# Charged and nonpolar contacts between an antibody and a cold-shock domain

An acidic surface interrupted by exposed hydrocarbon poses two problems at once: a binder must cover the nonpolar groups, yet compensate any carboxylate it deprives of water. An antibody Fv faced such a site on a bacterial CSD (cold-shock domain)-containing protein. All structures and binding outcomes described here were computed predictions, not measurements.

Target sequence: MKKRHTYDGEVKFFDPIKGFGFIKPNNKMDDLFFHTSAVVGEEVNDGDEVEFEVGQGPNGACAIHVKLIL

Starting Fv: VH: QITLKESGPTLVKPTQTLTLTCTVSGFSLTSYTVNWIRQPPGKALEWLGVIMRKGKKRYNAAFMSRLTITKDNSKNQVVLTMNNMDPVDTATYYCARLEYLGGSRYLDYWGQGTLVTVSS VL: DIQMTQSPSSLSASVGDRVTITCKASQDIEYDVAWYQQKPGKAPKLLIYITSTRYTGVPDRFSGSGYGTDFTFTISSLQPEDIATYFCQQYYRGVTTFGQGTKLEIK

The predicted pose of the binder on its target:
Amino acid sequence: MKKRHTYDGEVKFFDPIKGFGFIKPNNKMDDLFFHTSAVVGEEVNDGDEVEFEVGQGPNGACAIHVKLIL
Amino acid sequence: QITLKESGPTLVKPTQTLTLTCTVSGFSLTSYTVNWIRQPPGKALEWLGVIMRKGKKRYNAAFMSRLTITKDNSKNQVVLTMNNMDPVDTATYYCARLEYLGGSRYLDYWGQGTLVTVSS
Amino acid sequence: DIQMTQSPSSLSASVGDRVTITCKASQDIEYDVAWYQQKPGKAPKLLIYITSTRYTGVPDRFSGSGYGTDFTFTISSLQPEDIATYFCQQYYRGVTTFGQGTKLEIK
Repeated sequence: MKKRHTYDGEVKFFDPIKGFGFIKPNNKMDDLFFHTSAVVGEEVNDGDEVEFEVGQGPNGACAIHVKLIL
Repeated sequence: QITLKESGPTLVKPTQTLTLTCTVSGFSLTSYTVNWIRQPPGKALEWLGVIMRKGKKRYNAAFMSRLTITKDNSKNQVVLTMNNMDPVDTATYYCARLEYLGGSRYLDYWGQGTLVTVSS
Repeated sequence: DIQMTQSPSSLSASVGDRVTITCKASQDIEYDVAWYQQKPGKAPKLLIYITSTRYTGVPDRFSGSGYGTDFTFTISSLQPEDIATYFCQQYYRGVTTFGQGTKLEIK
């Protein structure tokens, strides 16, 4: 993807010890896995609104460039 | 036409509580957040805090012990309450709309500001 | 908190001059910088966001550049109506912070 589309959603949960979480997108997309390394800026927590892009992980689509929305 | 307007007292005595209301028009508080910023005379802008679209709050740590921000989406109002005012809190207080596009957090529309003087 | 150190604190220039103002962030903030113009007694006005994108209606003489920690704001040909204080804002994380401002005057 040369021109990335951004989406928004809500962090369903984030486990800081295991280093992953899931985002519930605001559109009709399925929940997306994200690794802590995909988070840009400050950390995110359960219930935070986030902007993200869709990337490709080892088990399919995942969220990347995950940013907290204030 | 997007507008924000700060209203409330312009003179407050030390130790009193300041309450300012930001009334917005032309956009929904369910879609955009409104931030509070202040500017002491002749000094830099200081971000005070925000209430996020879903009600979570973020405050500048320097003020968090005495700062409360609330909102009423249906009344288009965002309210700043700051306890225990001191003369160093004399400043122009602004409310401003946060644009979030592309992971950005810039302030695209500002109210005119209201000068609050804290003195005996 | 991330500090934004702005320089110079004041600047005097002639109409038609190229004006350059800088902000240095205390840590890497990628491109999460905005620039504002504030005329005396008025609210700040957004000029530039995402380091280099002009906000709607902003004349093309205003530009920005940078990445990481060092950011530059430029007025390519100073006009009389550009007398104002200019400041940067980082919005990378946490408490957003502003530079202390650069007061721009015409000689």

The prefixes H: and L: mark the binder's heavy and light chains, and residues without a prefix belong to the target. Numbering is sequential along each chain. Each variant was compared with the parent sequence, meaning the best design up to that point.

At the start, several heavy-chain side chains surrounded Leu70, the last residue of the target sequence. Basic residues of CDR-H2 paired with Glu10, Glu42, Asp48 and Glu49, while CDR-H3 lay along Glu51 and Ile69, and CDR-L3 met the loop from Val40 to Glu42.

## The acidic rim and Ile69

The edit H:Y100H, in CDR-H3, was expected to help binding greatly and entered the parent sequence. Tyrosine had rested against both Glu51 and Ile69, whereas histidine touched only Ile69. A smaller, more polar ring may have suited this partly acidic neighbourhood, although the contacts alone did not explain the gain.

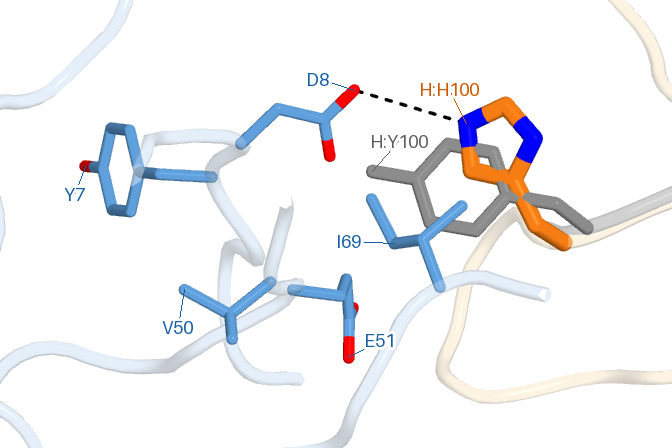
H:Y100H near Glu51 and Ile69, with the old side chain gray, the new one orange and target residues blue. Only one of the repeated predictions is pictured each time, with dashes for its possible hydrogen bonds; a bond that most other predictions lack is treated as absent in the text.

In CDR-L3, L:G94T left predicted binding about the same and was not kept. Threonine preserved the backbone hydrogen bond to Glu42, added another through its hydroxyl and reached Leu70. Those extra contacts brought no evident benefit in this setting.

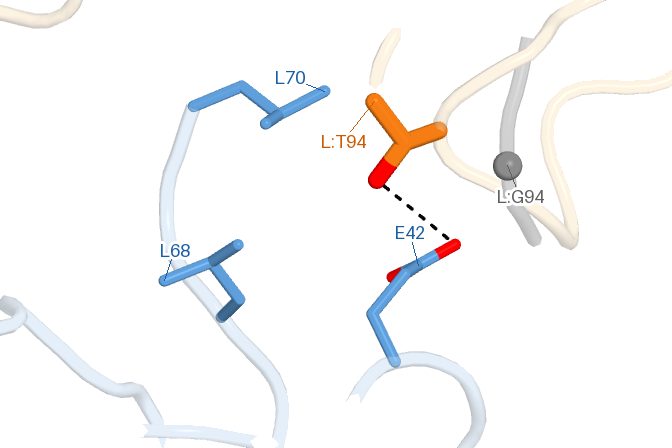
L:G94T beside Glu42, Leu68 and Leu70.

H:R53N was expected to hurt badly and was discarded. The CDR-H2 arginine had formed a salt bridge with Glu49, which a short, neutral amide could not reproduce. The variant could not be placed reliably on the target, so the lost charge pair remained only a likely cause.

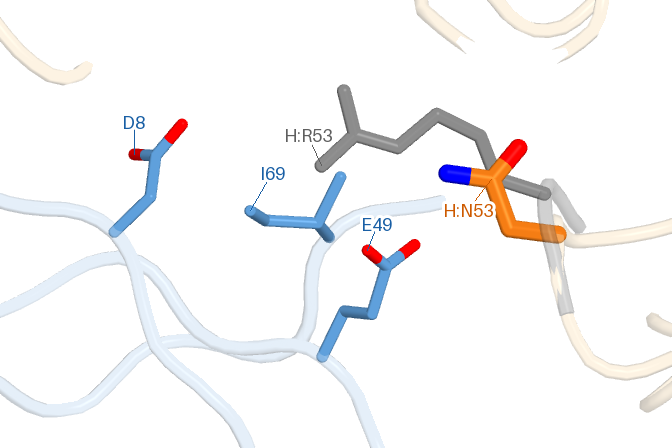
H:R53N laid onto the earlier design's pose, near Asp8, Glu49 and Ile69.

Methionine in place of the new histidine, H:H100M, was also expected to hurt greatly, and histidine stayed. Contact with Ile69 survived, but the backbone of H:Gly103 lost a hydrogen bond to Lys67. The compact ring may have supported the loop's shape better than a flexible nonpolar chain.

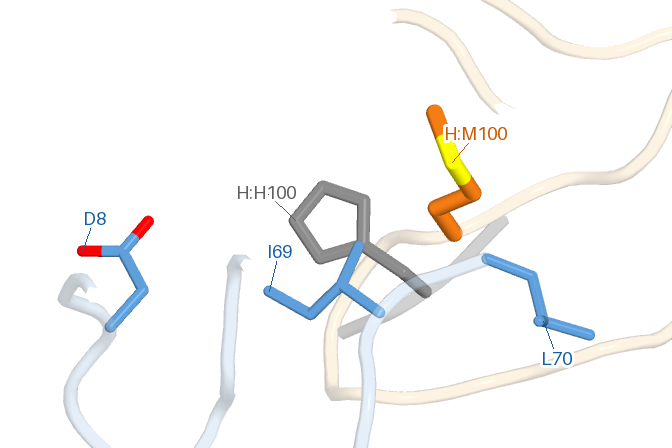
H:H100M with Asp8, Ile69 and Leu70.

## The enclosure around Leu70

The CDR-H3 edit H:L98N was expected to do substantial harm and was dropped. Leucine had only grazed Leu70, yet with asparagine no dependable binding arrangement emerged. It may have been shaping the loop or keeping the surroundings of Leu70 nonpolar.

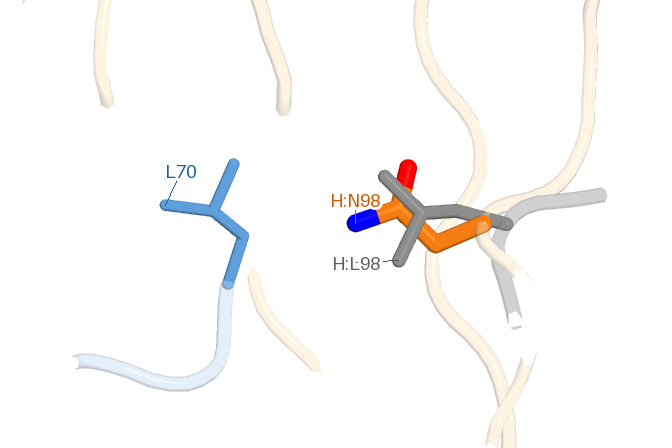
H:L98N next to Leu70.

H:R105N, further along that loop, was set aside because it too was expected to hurt severely. Arginine had paired with Glu42, hydrogen-bonded to the Leu68 backbone and lain against Leu70, while asparagine merely brushed the two leucines. Losing the arginine's reach and charge apparently outweighed any relief of repulsion from nearby Lys67.

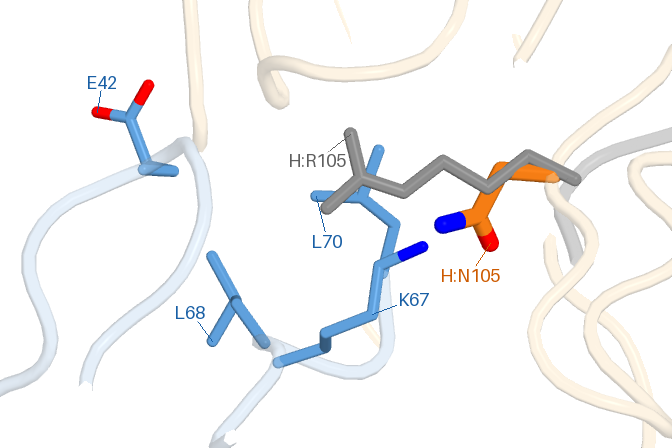
H:R105N among Glu42, Lys67, Leu68 and Leu70.

Together, L:G94T and L:V95P were expected to help, and both were carried forward. Threonine again engaged Glu42 and Leu70, while proline, like valine before it, made no lasting target contact. Elsewhere, H:Arg58 gained a hydrogen bond to the Glu43 backbone and contact with Leu68, and H:Arg105 settled against Lys67. Since threonine alone had been neutral, proline probably contributed by restricting the loop, though whether it needed threonine was untested.

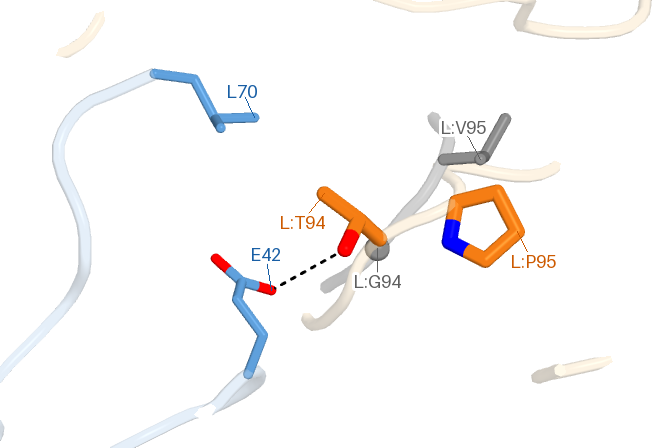
L:G94T and L:V95P with Glu42 and Leu70.

## The heavy-chain loops along Lys67 to Leu70

H:G103A was expected neither to help nor to hurt, so glycine remained in CDR-H3. Its backbone hydrogen bonds to Glu51 and Lys67 gave way to simple packing by alanine. Salt bridges appeared from H:Arg58 to Glu42 and from L:Glu30 to Lys67, but some contacts with Leu68 and Ile69 disappeared, suggesting an even trade.

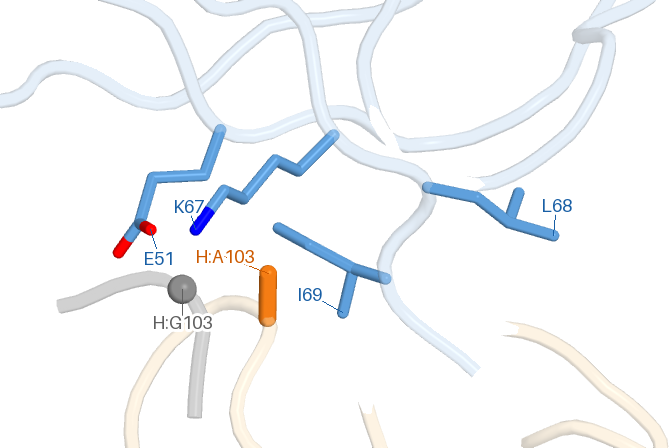
H:G103A near Glu51, Lys67, Leu68 and Ile69.

The variant combining H:T33W with H:G103T was expected to hurt greatly and went no further. In the parent sequence, H:Thr33 of CDR-H1 had touched Leu70 and hydrogen-bonded to its backbone, while H:Gly103 had bonded to Glu51 and Lys67. Added bulk could have disturbed either site, but the modelled complex was too uncertain to say which.

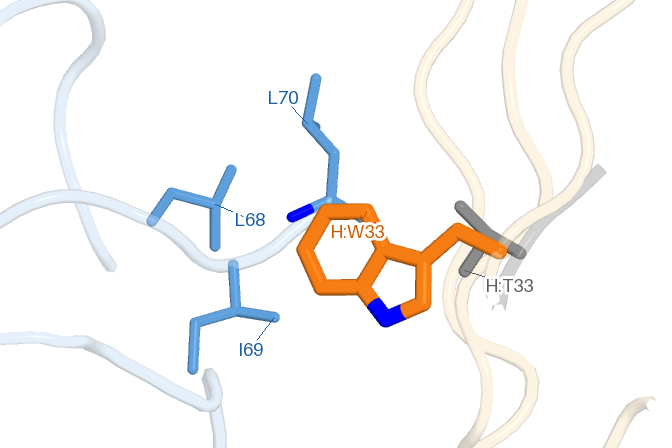
H:T33W laid onto the earlier design's pose, beside Leu68, Ile69 and Leu70.

In CDR-H2, H:V50P with H:R58I was likewise expected to hurt badly, and neither was retained. Proline gave up valine's faint contact with Leu70. Isoleucine only skimmed Leu68 and Leu70, where arginine had packed while bonding to Asp48 and the Glu43 backbone. H:Lys56 also lost its hydrogen bond to the Asp46 backbone. Lost charge and a distorted antibody backbone were both plausible causes.

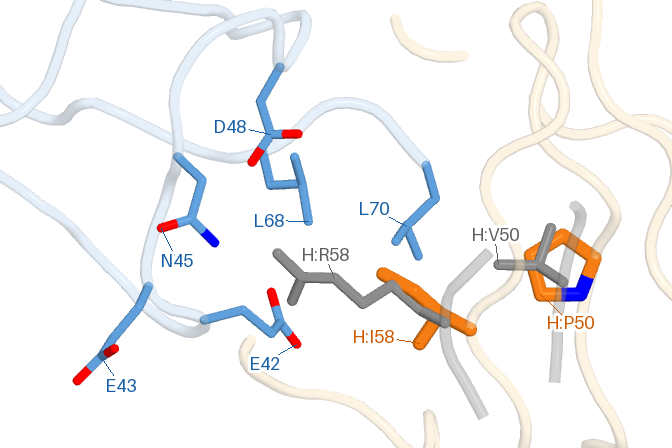
H:R58I and H:V50P with Glu43, Asp48, Leu68 and Leu70.

Pairing H:H100I with L:R93H was expected to cause a large loss, so the parent sequence stood. The new residues still met Ile69 and Gly41, respectively, but H:Arg58 lost its bond to Glu43, H:Gly103 its bond to Lys67, and L:Thr94 its contact with Leu70. The Lys67 loss echoed the methionine variant, though neither edit could be blamed alone.

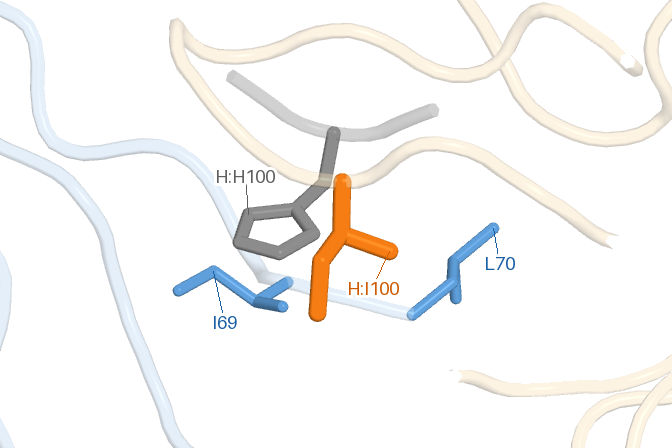
H:H100I beside Ile69 and Leu70.

H:M52F, in CDR-H2, was expected to hurt considerably and was rejected. Methionine had spanned Leu68 and Leu70, whereas phenylalanine reached only Leu70. New salt bridges formed elsewhere, but H:Lys54 no longer packed against Glu49 and H:Gly103 lost its bond to Lys67. A rigid ring probably followed the two leucines less well than a flexible chain.

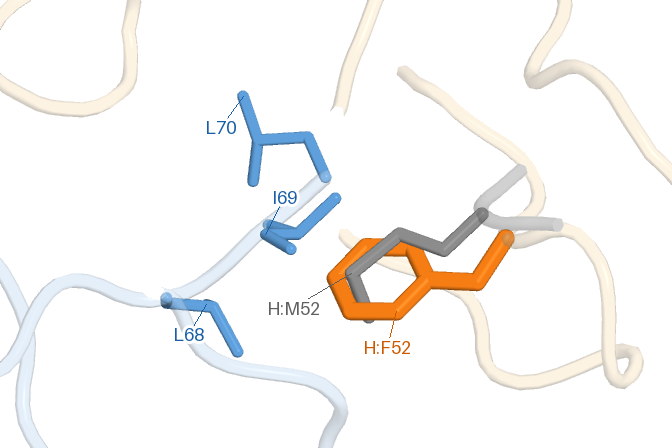
H:M52F with Leu68, Ile69 and Leu70.

## The surface around Glu51 and His65

H:G103W was expected to help and joined the parent sequence. Tryptophan kept glycine's backbone hydrogen bonds to Glu51 and Lys67 while spreading across Arg4, Thr6, Glu51, Phe52, Glu53, His65 and Lys67. It added hydrogen bonds to His65 and the Glu51 backbone, although H:Arg105 ceased to pack against Lys67. Unlike alanine's methyl group, the indole seemed large enough to claim a broad new surface, and it did so with the backbone bonds intact.

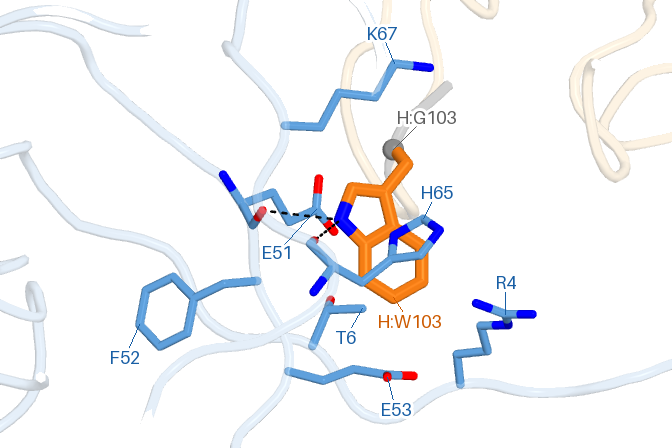
H:G103W among Arg4, Thr6, Glu51, Phe52, Glu53, His65 and Lys67.

## Leu70 and its acidic flanks

The combination of H:R53D and L:Y92F was expected to hurt greatly and was not adopted. Phenylalanine preserved tyrosine's contacts with Val40 and Gly41, but aspartate lost the salt bridge to Glu49, and H:Gly102 lost its bond to Glu51. Charge reversal was the likelier cause given the earlier H:R53N result, although the edits were not separated.

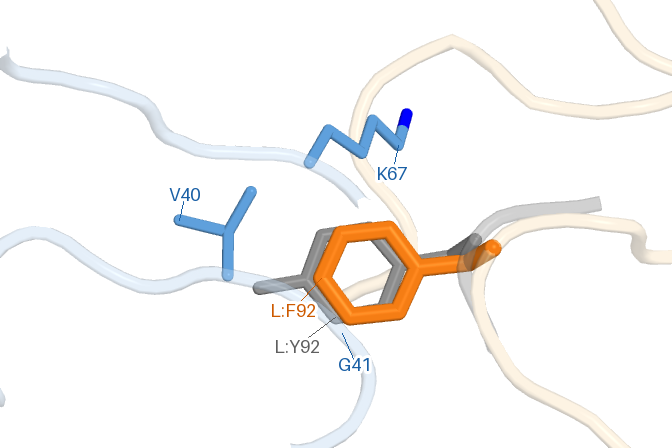
L:Y92F near Val40, Gly41 and Lys67.

On its own, H:T33W was expected to hurt severely, and threonine was retained. Once more, no trustworthy placement was found. Tryptophan probably could not fit where threonine had held Leu70 by packing and a hydrogen bond. This edit could therefore have accounted for the earlier paired result, leaving the effect of H:G103T unknown.

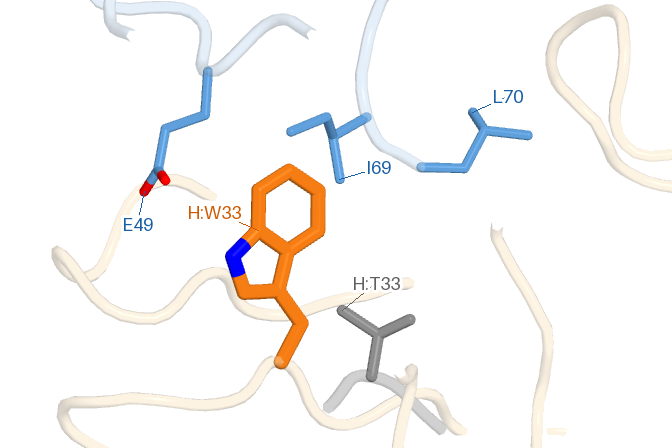
H:T33W with Glu49, Ile69 and Leu70.

Removing a methyl group through L:T94S was expected to hurt, though less drastically, and the edit was dropped. Serine kept a side-chain hydrogen bond to Glu42 but lost the backbone bond and the Leu70 contact. H:Leu98 also slipped off Leu70, and bonds to Glu43 and His65 disappeared. Threonine's branching may have mattered once proline lay beside it.

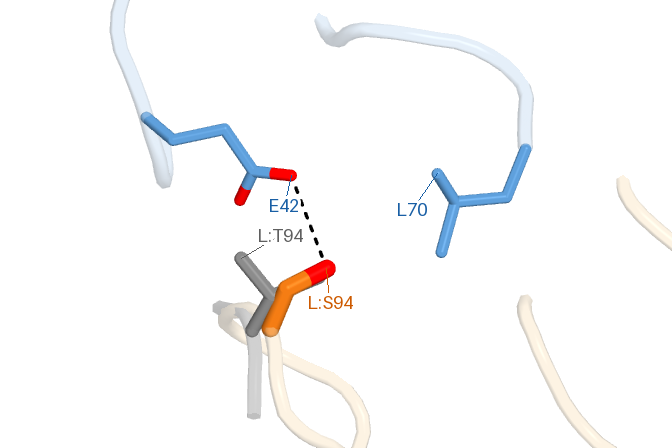
L:T94S beside Glu42 and Leu70.

H:G102I with L:Y31F was expected to make little difference, and the parent sequence was unchanged. Isoleucine maintained glycine's hydrogen bond to Glu51, which required only the backbone. In CDR-L1, phenylalanine gave up no more than tyrosine's glancing contact with Arg4.

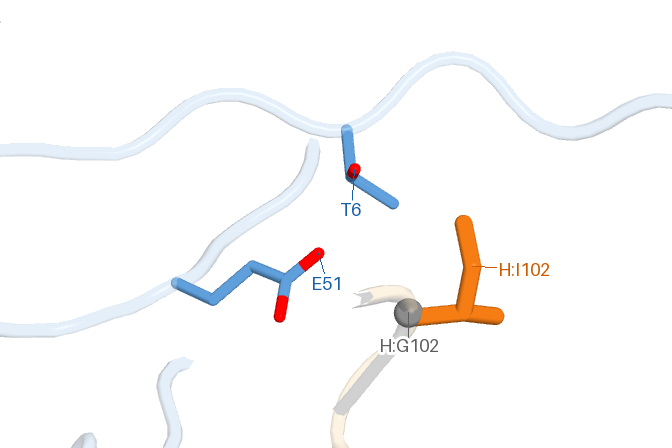
H:G102I near Thr6 and Glu51.

## The assembled interface

The best design carried H:Y100H, H:G103W, L:G94T and L:V95P. It was predicted to bind far better than the starting Fv, and its interface was modelled with confidence.

Final Fv: VH: QITLKESGPTLVKPTQTLTLTCTVSGFSLTSYTVNWIRQPPGKALEWLGVIMRKGKKRYNAAFMSRLTITKDNSKNQVVLTMNNMDPVDTATYYCARLEHLGWSRYLDYWGQGTLVTVSS VL: DIQMTQSPSSLSASVGDRVTITCKASQDIEYDVAWYQQKPGKAPKLLIYITSTRYTGVPDRFSGSGYGTDFTFTISSLQPEDIATYFCQQYYRTPTTFGQGTKLEIK

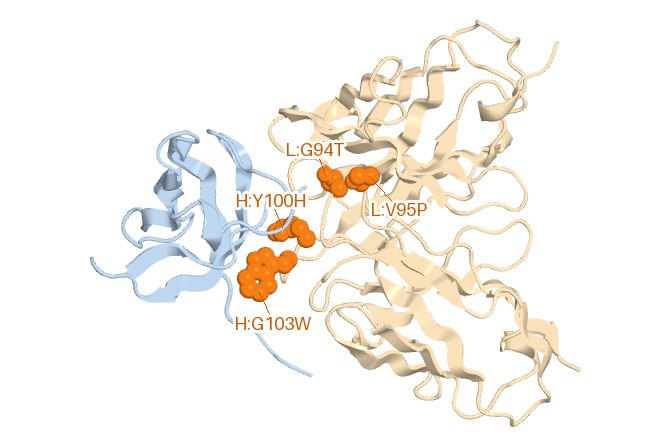
The whole final complex, with the target pale blue, the binder pale orange and side chains that differ from the start as orange spheres.

The predictions favored a closely fitted enclosure for Leu70, built from small H:Thr33, flexible H:Met52, nonpolar H:Leu98 and branched L:Thr94 accompanied by L:Pro95. Around it they favored long basic side chains, especially H:Arg53 facing Glu49 and H:Arg105 facing Glu42, with less direct support for H:Arg58. In CDR-H3, compact, polar H:His100 suited the edge at Ile69, and broad, aromatic H:Trp103 suited the surface around Glu51 and His65.

They disfavored large rings crowding Leu70, short neutral or acidic replacements for the arginines, a polar amide in place of H:Leu98, and tyrosine or methionine in place of H:His100. Added bulk was best rewarded where it covered new target surface while preserving existing backbone hydrogen bonds.